Engineer: The target is the chaperone NapD from Gammaproteobacteria: MPDCIQIASLLVHARPELLGAVKANLARLPHLELHQESPLGKLVVVLEAEQEEQILATLEAIHSLPGVLNAVLVYHETVEQPDAPQKPAADAPVGLAAGGTR

The starting nanobody, numbered sequentially along its chain, is: QVQLVETGGGLVQAGGSLRLSCAASGRTSSTAIIAWFRQAPGTEREFVALIFRTGTALYADSVKGRFVISRDNDKNMAYLQMNSLKSEDTAIYYCGALSLGSVLYWNRPEYYEYWGQGTQVTVSS

This is the structural model for those sequences.
Amino acid sequence: MPDCIQIASLLVHARPELLGAVKANLARLPHLELHQESPLGKLVVVLEAEQEEQILATLEAIHSLPGVLNAVLVYHETVEQPDAPQKPAADAPVGLAAGGTR
Amino acid sequence: QVQLVETGGGLVQAGGSLRLSCAASGRTSSTAIIAWFRQAPGTEREFVALIFRTGTALYADSVKGRFVISRDNDKNMAYLQMNSLKSEDTAIYYCGALSLGSVLYWNRPEYYEYWGQGTQVTVSS
Repeated sequence: MPDCIQIASLLVHARPELLGAVKANLARLPHLELHQESPLGKLVVVLEAEQEEQILATLEAIHSLPGVLNAVLVYHETVEQPDAPQKPAADAPVGLAAGGTR
Repeated sequence: QVQLVETGGGLVQAGGSLRLSCAASGRTSSTAIIAWFRQAPGTEREFVALIFRTGTALYADSVKGRFVISRDNDKNMAYLQMNSLKSEDTAIYYCGALSLGSVLYWNRPEYYEYWGQGTQVTVSS
């Protein structure tokens, strides 16, 4: 179980004629929610991740989507969350890495 | 569905070079990442390098500066140029494809849906 979560808001600019396809592909990304959209192709999405590297990987994946002109991080917050519900991200034993009781 | 085929493995002396190729076919437009992992006997598959469709690459610390990953999206190929090879690089090398839905887990082999058969790389002293 991670000690912290990363909350990031991303501004995505898509070609308006491909907006439907971009939204469909964004919906396939894990832990990403579409919060705002405009018919001009501006989208605000919010990502929850365990590690900062995952924010960067998600940005790079969004940049590679057909119809995406740009994607930038506009807000980033690290939140301590020892009990946050998370999908298991790996088979690695988290309890072993975290050590014993405190 | 995506099929991956690795080629280019073999026996090479320490300090030498080898170039691996990964040919992808099938529904390749759904893949976000092509990655190389390796597995030595008695170990788990470990991350070596990955490349996004944009050409951006990430490397494991153990291979930085020695290995170069590249891709040709038009040919659906990914390549791993391995230079300055060491005996600890001896392993079976696998290419894997990671879908957009699993992009957060790029360094975790259990999240890769598609794997090639593997190609043996043996580095002799």

Analyst: All structures and binding changes here are computational predictions rather than measurements.

Engineer: Would you keep or drop the design with Leu100 to Phe in the binder's CDR3?

Analyst: Keep it; predicted binding improves, and it becomes the reference. The starting nanobody has no reliable placement on the target, whereas Phe100 settles against target Asn25, Leu29, Ala61, Ile62 and Leu65. A broad ring probably covers this largely hydrophobic patch better than leucine does.

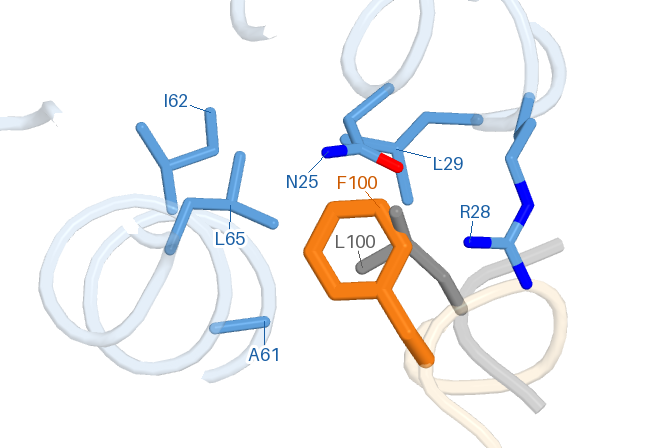
Leu100 to Phe near target Asn25, Leu29, Ala61 and Leu65, with the old side chain gray, the new one orange and target residues blue. Dashes in these pictures mark polar contacts in a single prediction; the description keeps to bonds found in a majority of the models.

Engineer: Consider Phe52 to Leu, Leu58 to Lys and Tyr59 to Asn in CDR2. Do they raise, lower or preserve binding?

Analyst: They lower predicted binding sharply, leaving no dependable pose. In the reference, Phe52 rests on target Ala57 and Glu60, while the other two make no steady contact. Losing that ring is a plausible cause, but the substitutions aren't separated.

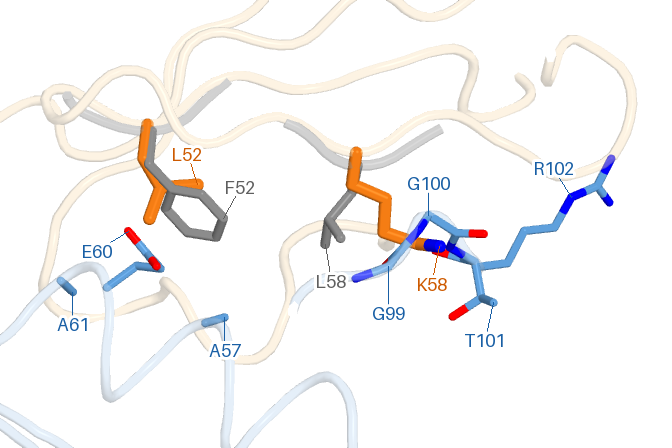
Phe52 to Leu and Leu58 to Lys, overlaid on the reference pose near target Ala57, Glu60 and Ala61.

Engineer: Does Ile34 to Met in CDR1 compromise recognition of the target?

Analyst: No, predicted recognition is about the same, and the reference stays. Neither side chain has a steady target contact. Binder Val103 gains a contact with target Thr58, without evident benefit.

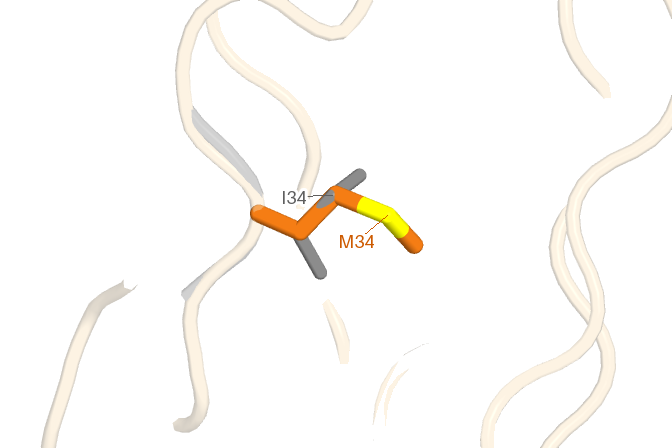
Ile34 to Met, with the old binder laid onto the new pose and no target residue close enough to draw.

Engineer: With Phe52 to Trp, does the design still hold onto the target as well as before?

Analyst: No, it is predicted to hold on far less well. Phenylalanine lies against target Ala57 and Glu60, but with tryptophan the binder's placement becomes uncertain. The larger ring may not fit among its present neighbours.

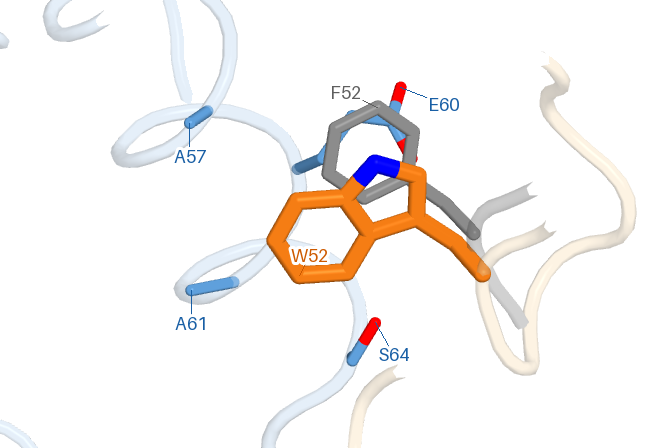
Phe52 to Trp near target Ala57, Glu60, Ala61 and Ser64.

Engineer: Would you keep or drop Trp106 to Phe in CDR3?

Analyst: Drop it; predicted binding suffers badly. Trp106 leans on target Glu53, and the phenylalanine design finds no convincing pose. This partly polar edge may prefer a ring bearing a polar group, which phenylalanine lacks.

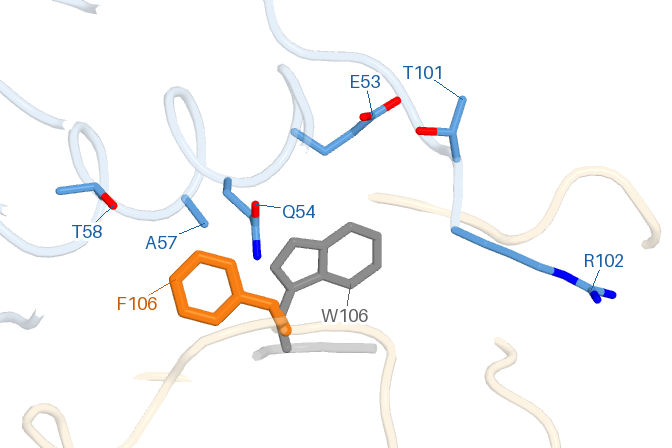
Trp106 to Phe, overlaid on the reference pose near target Glu53, Gln54 and Ala57.

Engineer: Consider Phe100 to Leu, Asn107 to Asp and Glu113 to Asp in CDR3. Does binding rise, fall or hold?

Analyst: It falls steeply in the prediction, and the pose is again unresolved. Binder Asn107 and Glu113 have no steady target contacts, so suspicion falls on removing the ring from the patch around target Leu29 and Leu65. That agrees with the first design, though the aspartates may contribute.

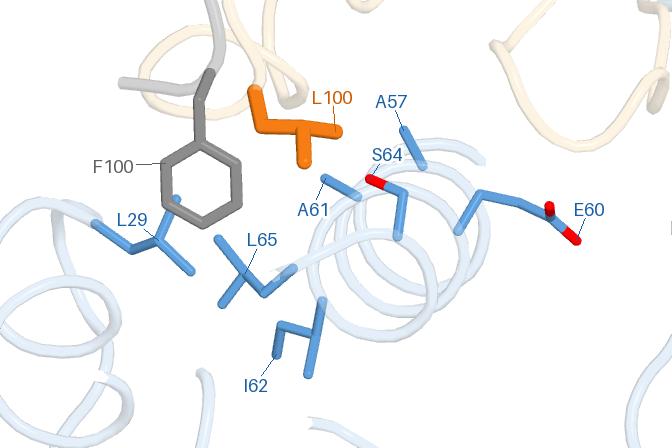
Phe100 to Leu, overlaid on the reference pose near target Leu29, Ala61, Ile62 and Leu65.

Engineer: Does Gly101 to Arg in CDR3 compromise recognition?

Analyst: Yes, predicted recognition is severely compromised, with no settled placement. Gly101 grazes target Arg28, Leu29 and Pro30. A long, positive side chain could crowd that spot and repel the target's arginine.

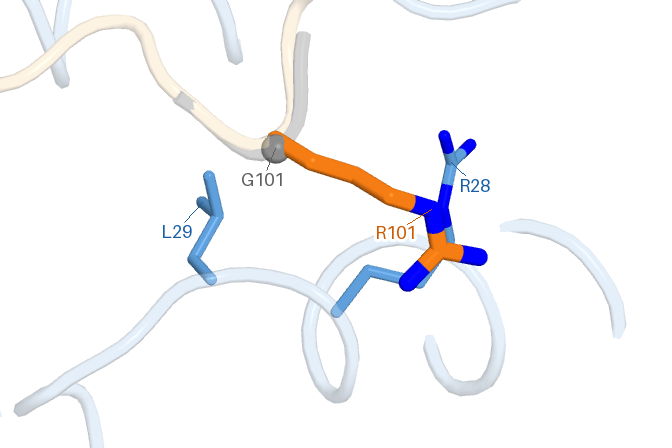
Gly101 to Arg, overlaid on the reference pose near target Arg28 and Leu29.

Engineer: Does the design with Leu104 to Asn in CDR3 hold on as well as the reference?

Analyst: No, it is expected to hold on less well. Leu104 sits against target Pro30 and Gln54, and its backbone hydrogen-bonds to that glutamine. With asparagine the pose is uncertain. Since asparagine offers the same backbone groups, lost nonpolar packing is the likelier explanation.

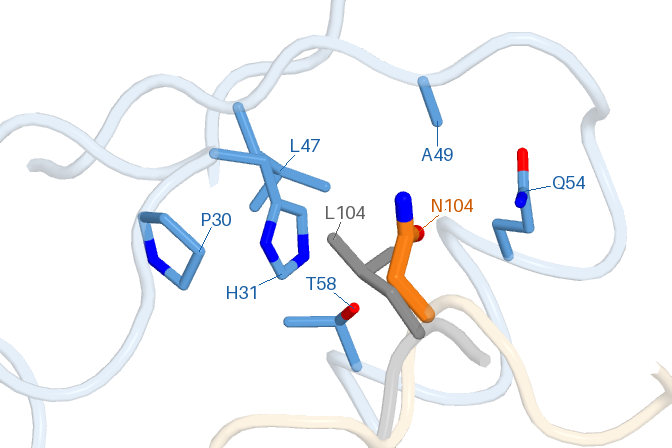
Leu104 to Asn near target Pro30, His31 and Gln54.

Engineer: Would you keep or drop Tyr105 to Arg in CDR3?

Analyst: Drop it; modelled binding is much weaker, and no clear pose emerges. Tyr105 only brushes target Pro30, His31 and Gln54, so its contacts don't explain a loss this large. It might help shape the loop.

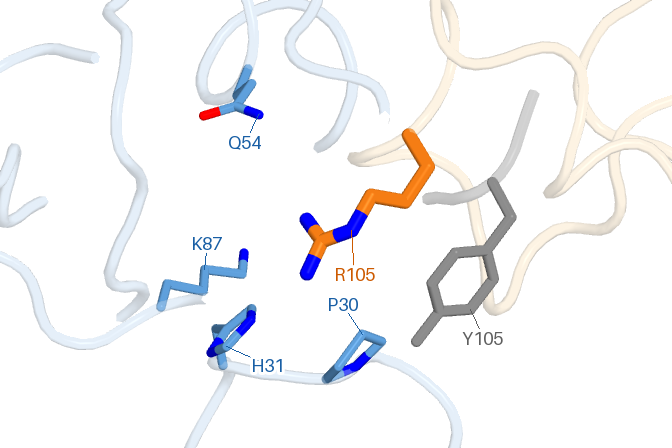
Tyr105 to Arg near target Pro30, His31 and Gln54.

Engineer: Consider Phe52 to Tyr and Thr56 to Pro in CDR2, with Tyr105 to Asp in CDR3. Do they raise, lower or preserve binding?

Analyst: They greatly lower predicted binding, and the binder can't be placed reliably. Thr56 hydrogen-bonds to target Glu60, and proline has neither a hydroxyl nor a backbone NH to donate. The other substitutions alter the ring beside target Ala57 and remove the one near Pro30, so any of the three could be responsible.

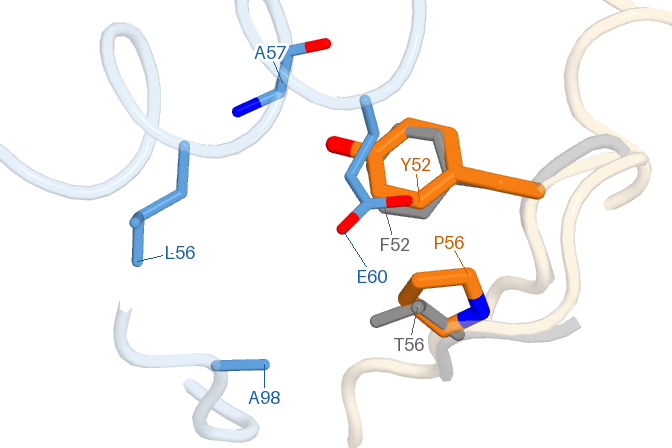
Phe52 to Tyr and Thr56 to Pro, overlaid on the reference pose near target Leu56, Ala57 and Glu60.

Engineer: Do Gly101 to Tyr, Leu104 to Gln and Trp106 to Arg in CDR3 compromise recognition?

Analyst: Yes, predicted recognition drops heavily, with no trustworthy pose. The design adds bulk near target Arg28, puts a polar side chain where leucine meets target Pro30, and removes the ring on target Glu53. Each position has already been sensitive alone, so none can be singled out.

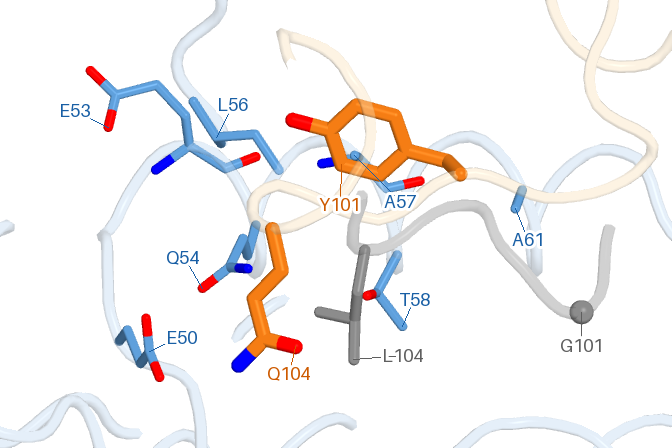
Leu104 to Gln and Gly101 to Tyr, overlaid on the reference pose near target Glu53, Gln54 and Ala57.

Engineer: With Gly101 to Ala, does the binder still hold on as well?

Analyst: Yes, and even better in the prediction, so this is the new reference. Ala101 makes the same glancing contacts with target Arg28, Leu29 and Pro30, although the pose shifts. The contacts don't explain the gain; a methyl group may restrain the loop while remaining small enough to fit.

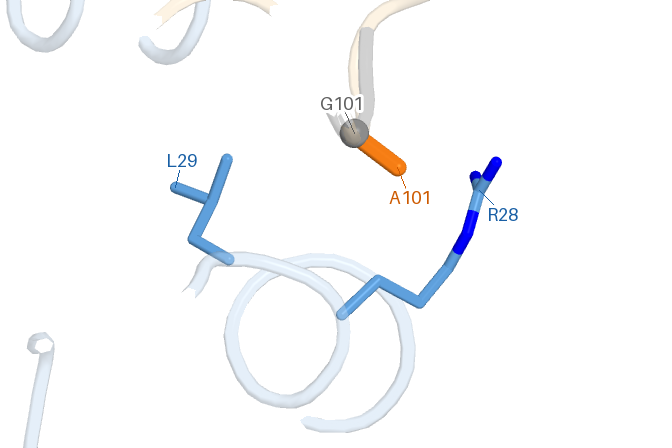
Gly101 to Ala near target Arg28 and Leu29.

Engineer: Would you keep or drop Ala32 to Val in CDR1, combined with Phe100 to Tyr and Trp106 to Tyr in CDR3?

Analyst: Keep it as the reference; predicted binding improves. Tyr100 retains most of the hydrophobic patch, reaches target Arg28 and hydrogen-bonds to the backbone of target Asn25. Tyr106, another ring with a polar group, rests on target Ala57 instead of Glu53. Binder position 32 still has no steady contact. As the pose shifts, binder Phe52 meets target Ala61 and binder Ala101 presses against target Arg28. The credit belongs to the combination.

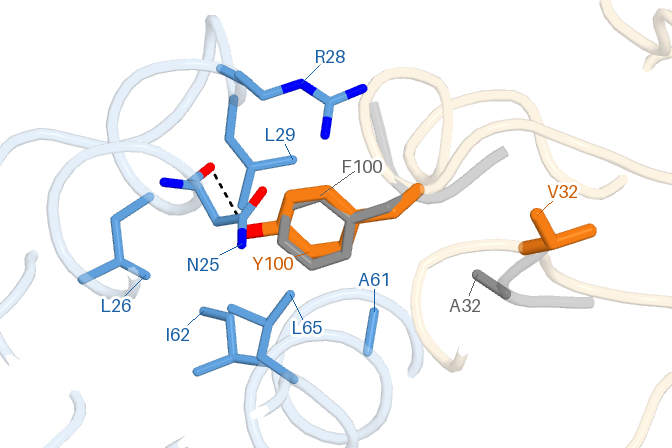
Phe100 to Tyr and Ala32 to Val, shown with target Asn25, Arg28, Leu29, Ala61 and Leu65.

Engineer: Consider Ala101 to Gly in this reference. Does it raise, lower or preserve binding?

Analyst: It lowers computed binding a great deal. Packing against target Arg28 fades to a light touch, and binder Phe52 loses target Ala61, although binder Tyr106 gains target Glu53. This isolates alanine's value and suggests that it helps position more than its own loop.

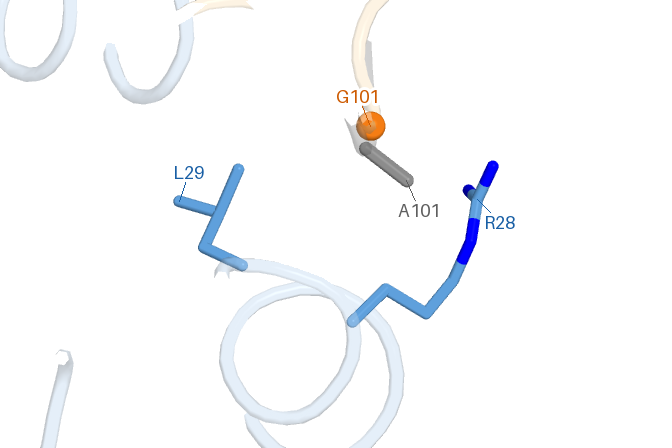
Ala101 to Gly near target Arg28 and Leu29.

Engineer: Do Arg53 to Tyr and Thr54 to Ala in CDR2, plus Tyr106 to Arg in CDR3, compromise recognition?

Analyst: Yes, predicted recognition is far poorer, and the placement becomes doubtful. In the reference, Arg53 skims target Ser64, Thr54 hydrogen-bonds to target Glu60 and touches His63, and Tyr106 covers target Ala57. Losing the threonine hydroxyl or the ring at 106 could each hurt, but their effects can't be separated.

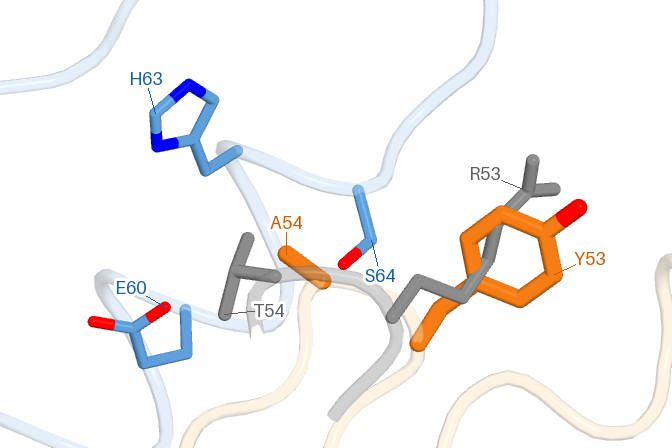
Thr54 to Ala and Arg53 to Tyr, overlaid on the reference pose near target Glu60, His63 and Ser64.

Engineer: With Ser29 to Asp and Ile33 to Ala in CDR1, and Phe52 to Trp in CDR2, does the binder hold on as well as before?

Analyst: Yes, it is predicted to hold on better, and becomes the reference. Binder position 29 makes no steady contact either way, and Ala33 gives up a faint one with target Ala61. Trp52 keeps target Ala57 and Glu60 but loses Ala61, which binder Val32 picks up in a shifted pose. Target Ser64 gains packing from binder Thr54 and a hydrogen bond from Tyr100. Meanwhile Tyr100 leaves target Asn25, and Ala101 no longer packs against target Arg28.

Tryptophan alone was very unfavourable earlier, so context matters. Shrinking binder residue 33 may make room for it, but no design tests that pair separately.

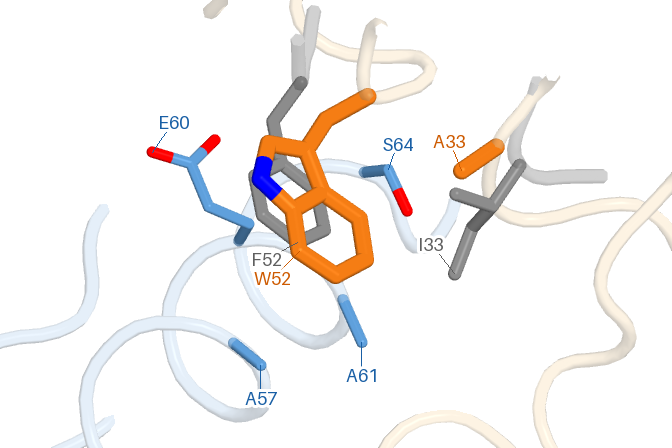
Phe52 to Trp and Ile33 to Ala near target Ala57, Glu60, Ala61 and Ser64.

Engineer: Would you keep or drop Trp52 to Phe in CDR2, with Val103 to Leu and Arg108 to Asp in CDR3?

Analyst: Drop it; predicted binding suffers greatly, and no firm pose remains. Val103 nestles among target Pro30, Ala57 and Ala61, where leucine may be too long. Phenylalanine may underfill tryptophan's space by target Ala57 and Glu60. Arg108 has no steady target contact, but reversing its charge could also matter.

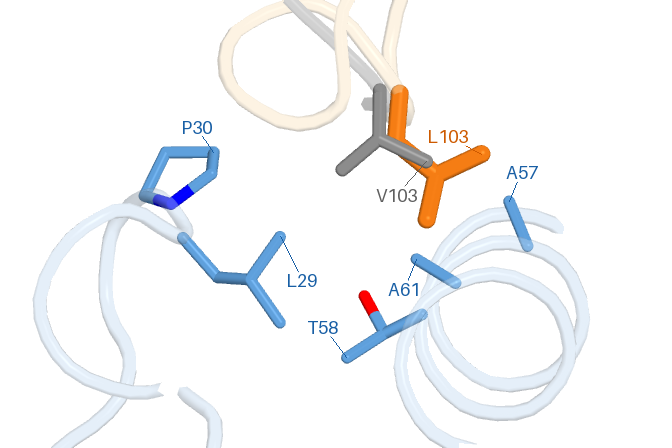
Val103 to Leu, overlaid on the reference pose near target Pro30, Ala57 and Ala61.

Engineer: Consider Val32 to Ile in CDR1. Does binding rise, fall or hold?

Analyst: Predicted binding falls sharply. Val32 sits against target Ala61, whereas Ile32 only grazes target Ala61 and Ser64. A larger residue making looser contact suggests that the extra carbon prevents close seating against the helix.

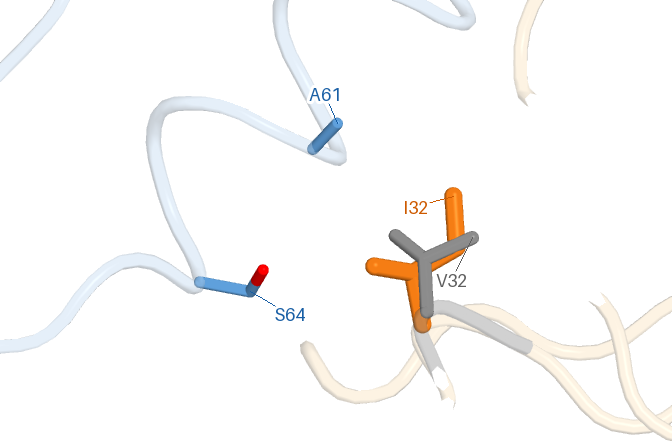
Val32 to Ile near target Ala61 and Ser64.

Engineer: Which design is best overall?

Analyst: The current reference, whose predicted binding is far better than the start's, with a confidently modelled interface. It carries Ser29 to Asp, Ala32 to Val, Ile33 to Ala, Phe52 to Trp, Leu100 to Tyr, Gly101 to Ala and Trp106 to Tyr: QVQLVETGGGLVQAGGSLRLSCAASGRTDSTVAIAWFRQAPGTEREFVALIWRTGTALYADSVKGRFVISRDNDKNMAYLQMNSLKSEDTAIYYCGALSYASVLYYNRPEYYEYWGQGTQVTVSS

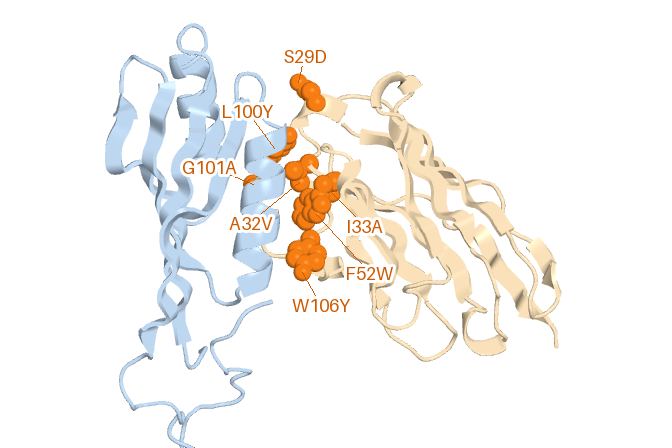
The final complex, with the target pale blue, the binder pale orange and side chains that differ from the start as orange spheres.

Engineer: What does this target want from a binder?

Analyst: The predictions favor close nonpolar packing around target Ala57 and Ala61, bordered by hydrogen bonds. In CDR3, that means an aromatic at 100 over target Leu29, Ala61 and Leu65, a small alanine at 101, aliphatic Val103 and Leu104 against target Pro30, and a ring with a polar group at 106. In CDR2, they favor an aromatic at 52 over target Ala57 and Glu60, sized to suit its neighbours, with Thr54 and Thr56 hydrogen-bonding to that glutamate. In CDR1, valine at 32 suits target Ala61.

On the binder, they argue against isoleucine at 32, glycine or arginine at 101, asparagine at 104, arginine at 105 and phenylalanine at 106. Tryptophan at 52 is favored only alongside other substitutions, so it should be judged together with its surroundings.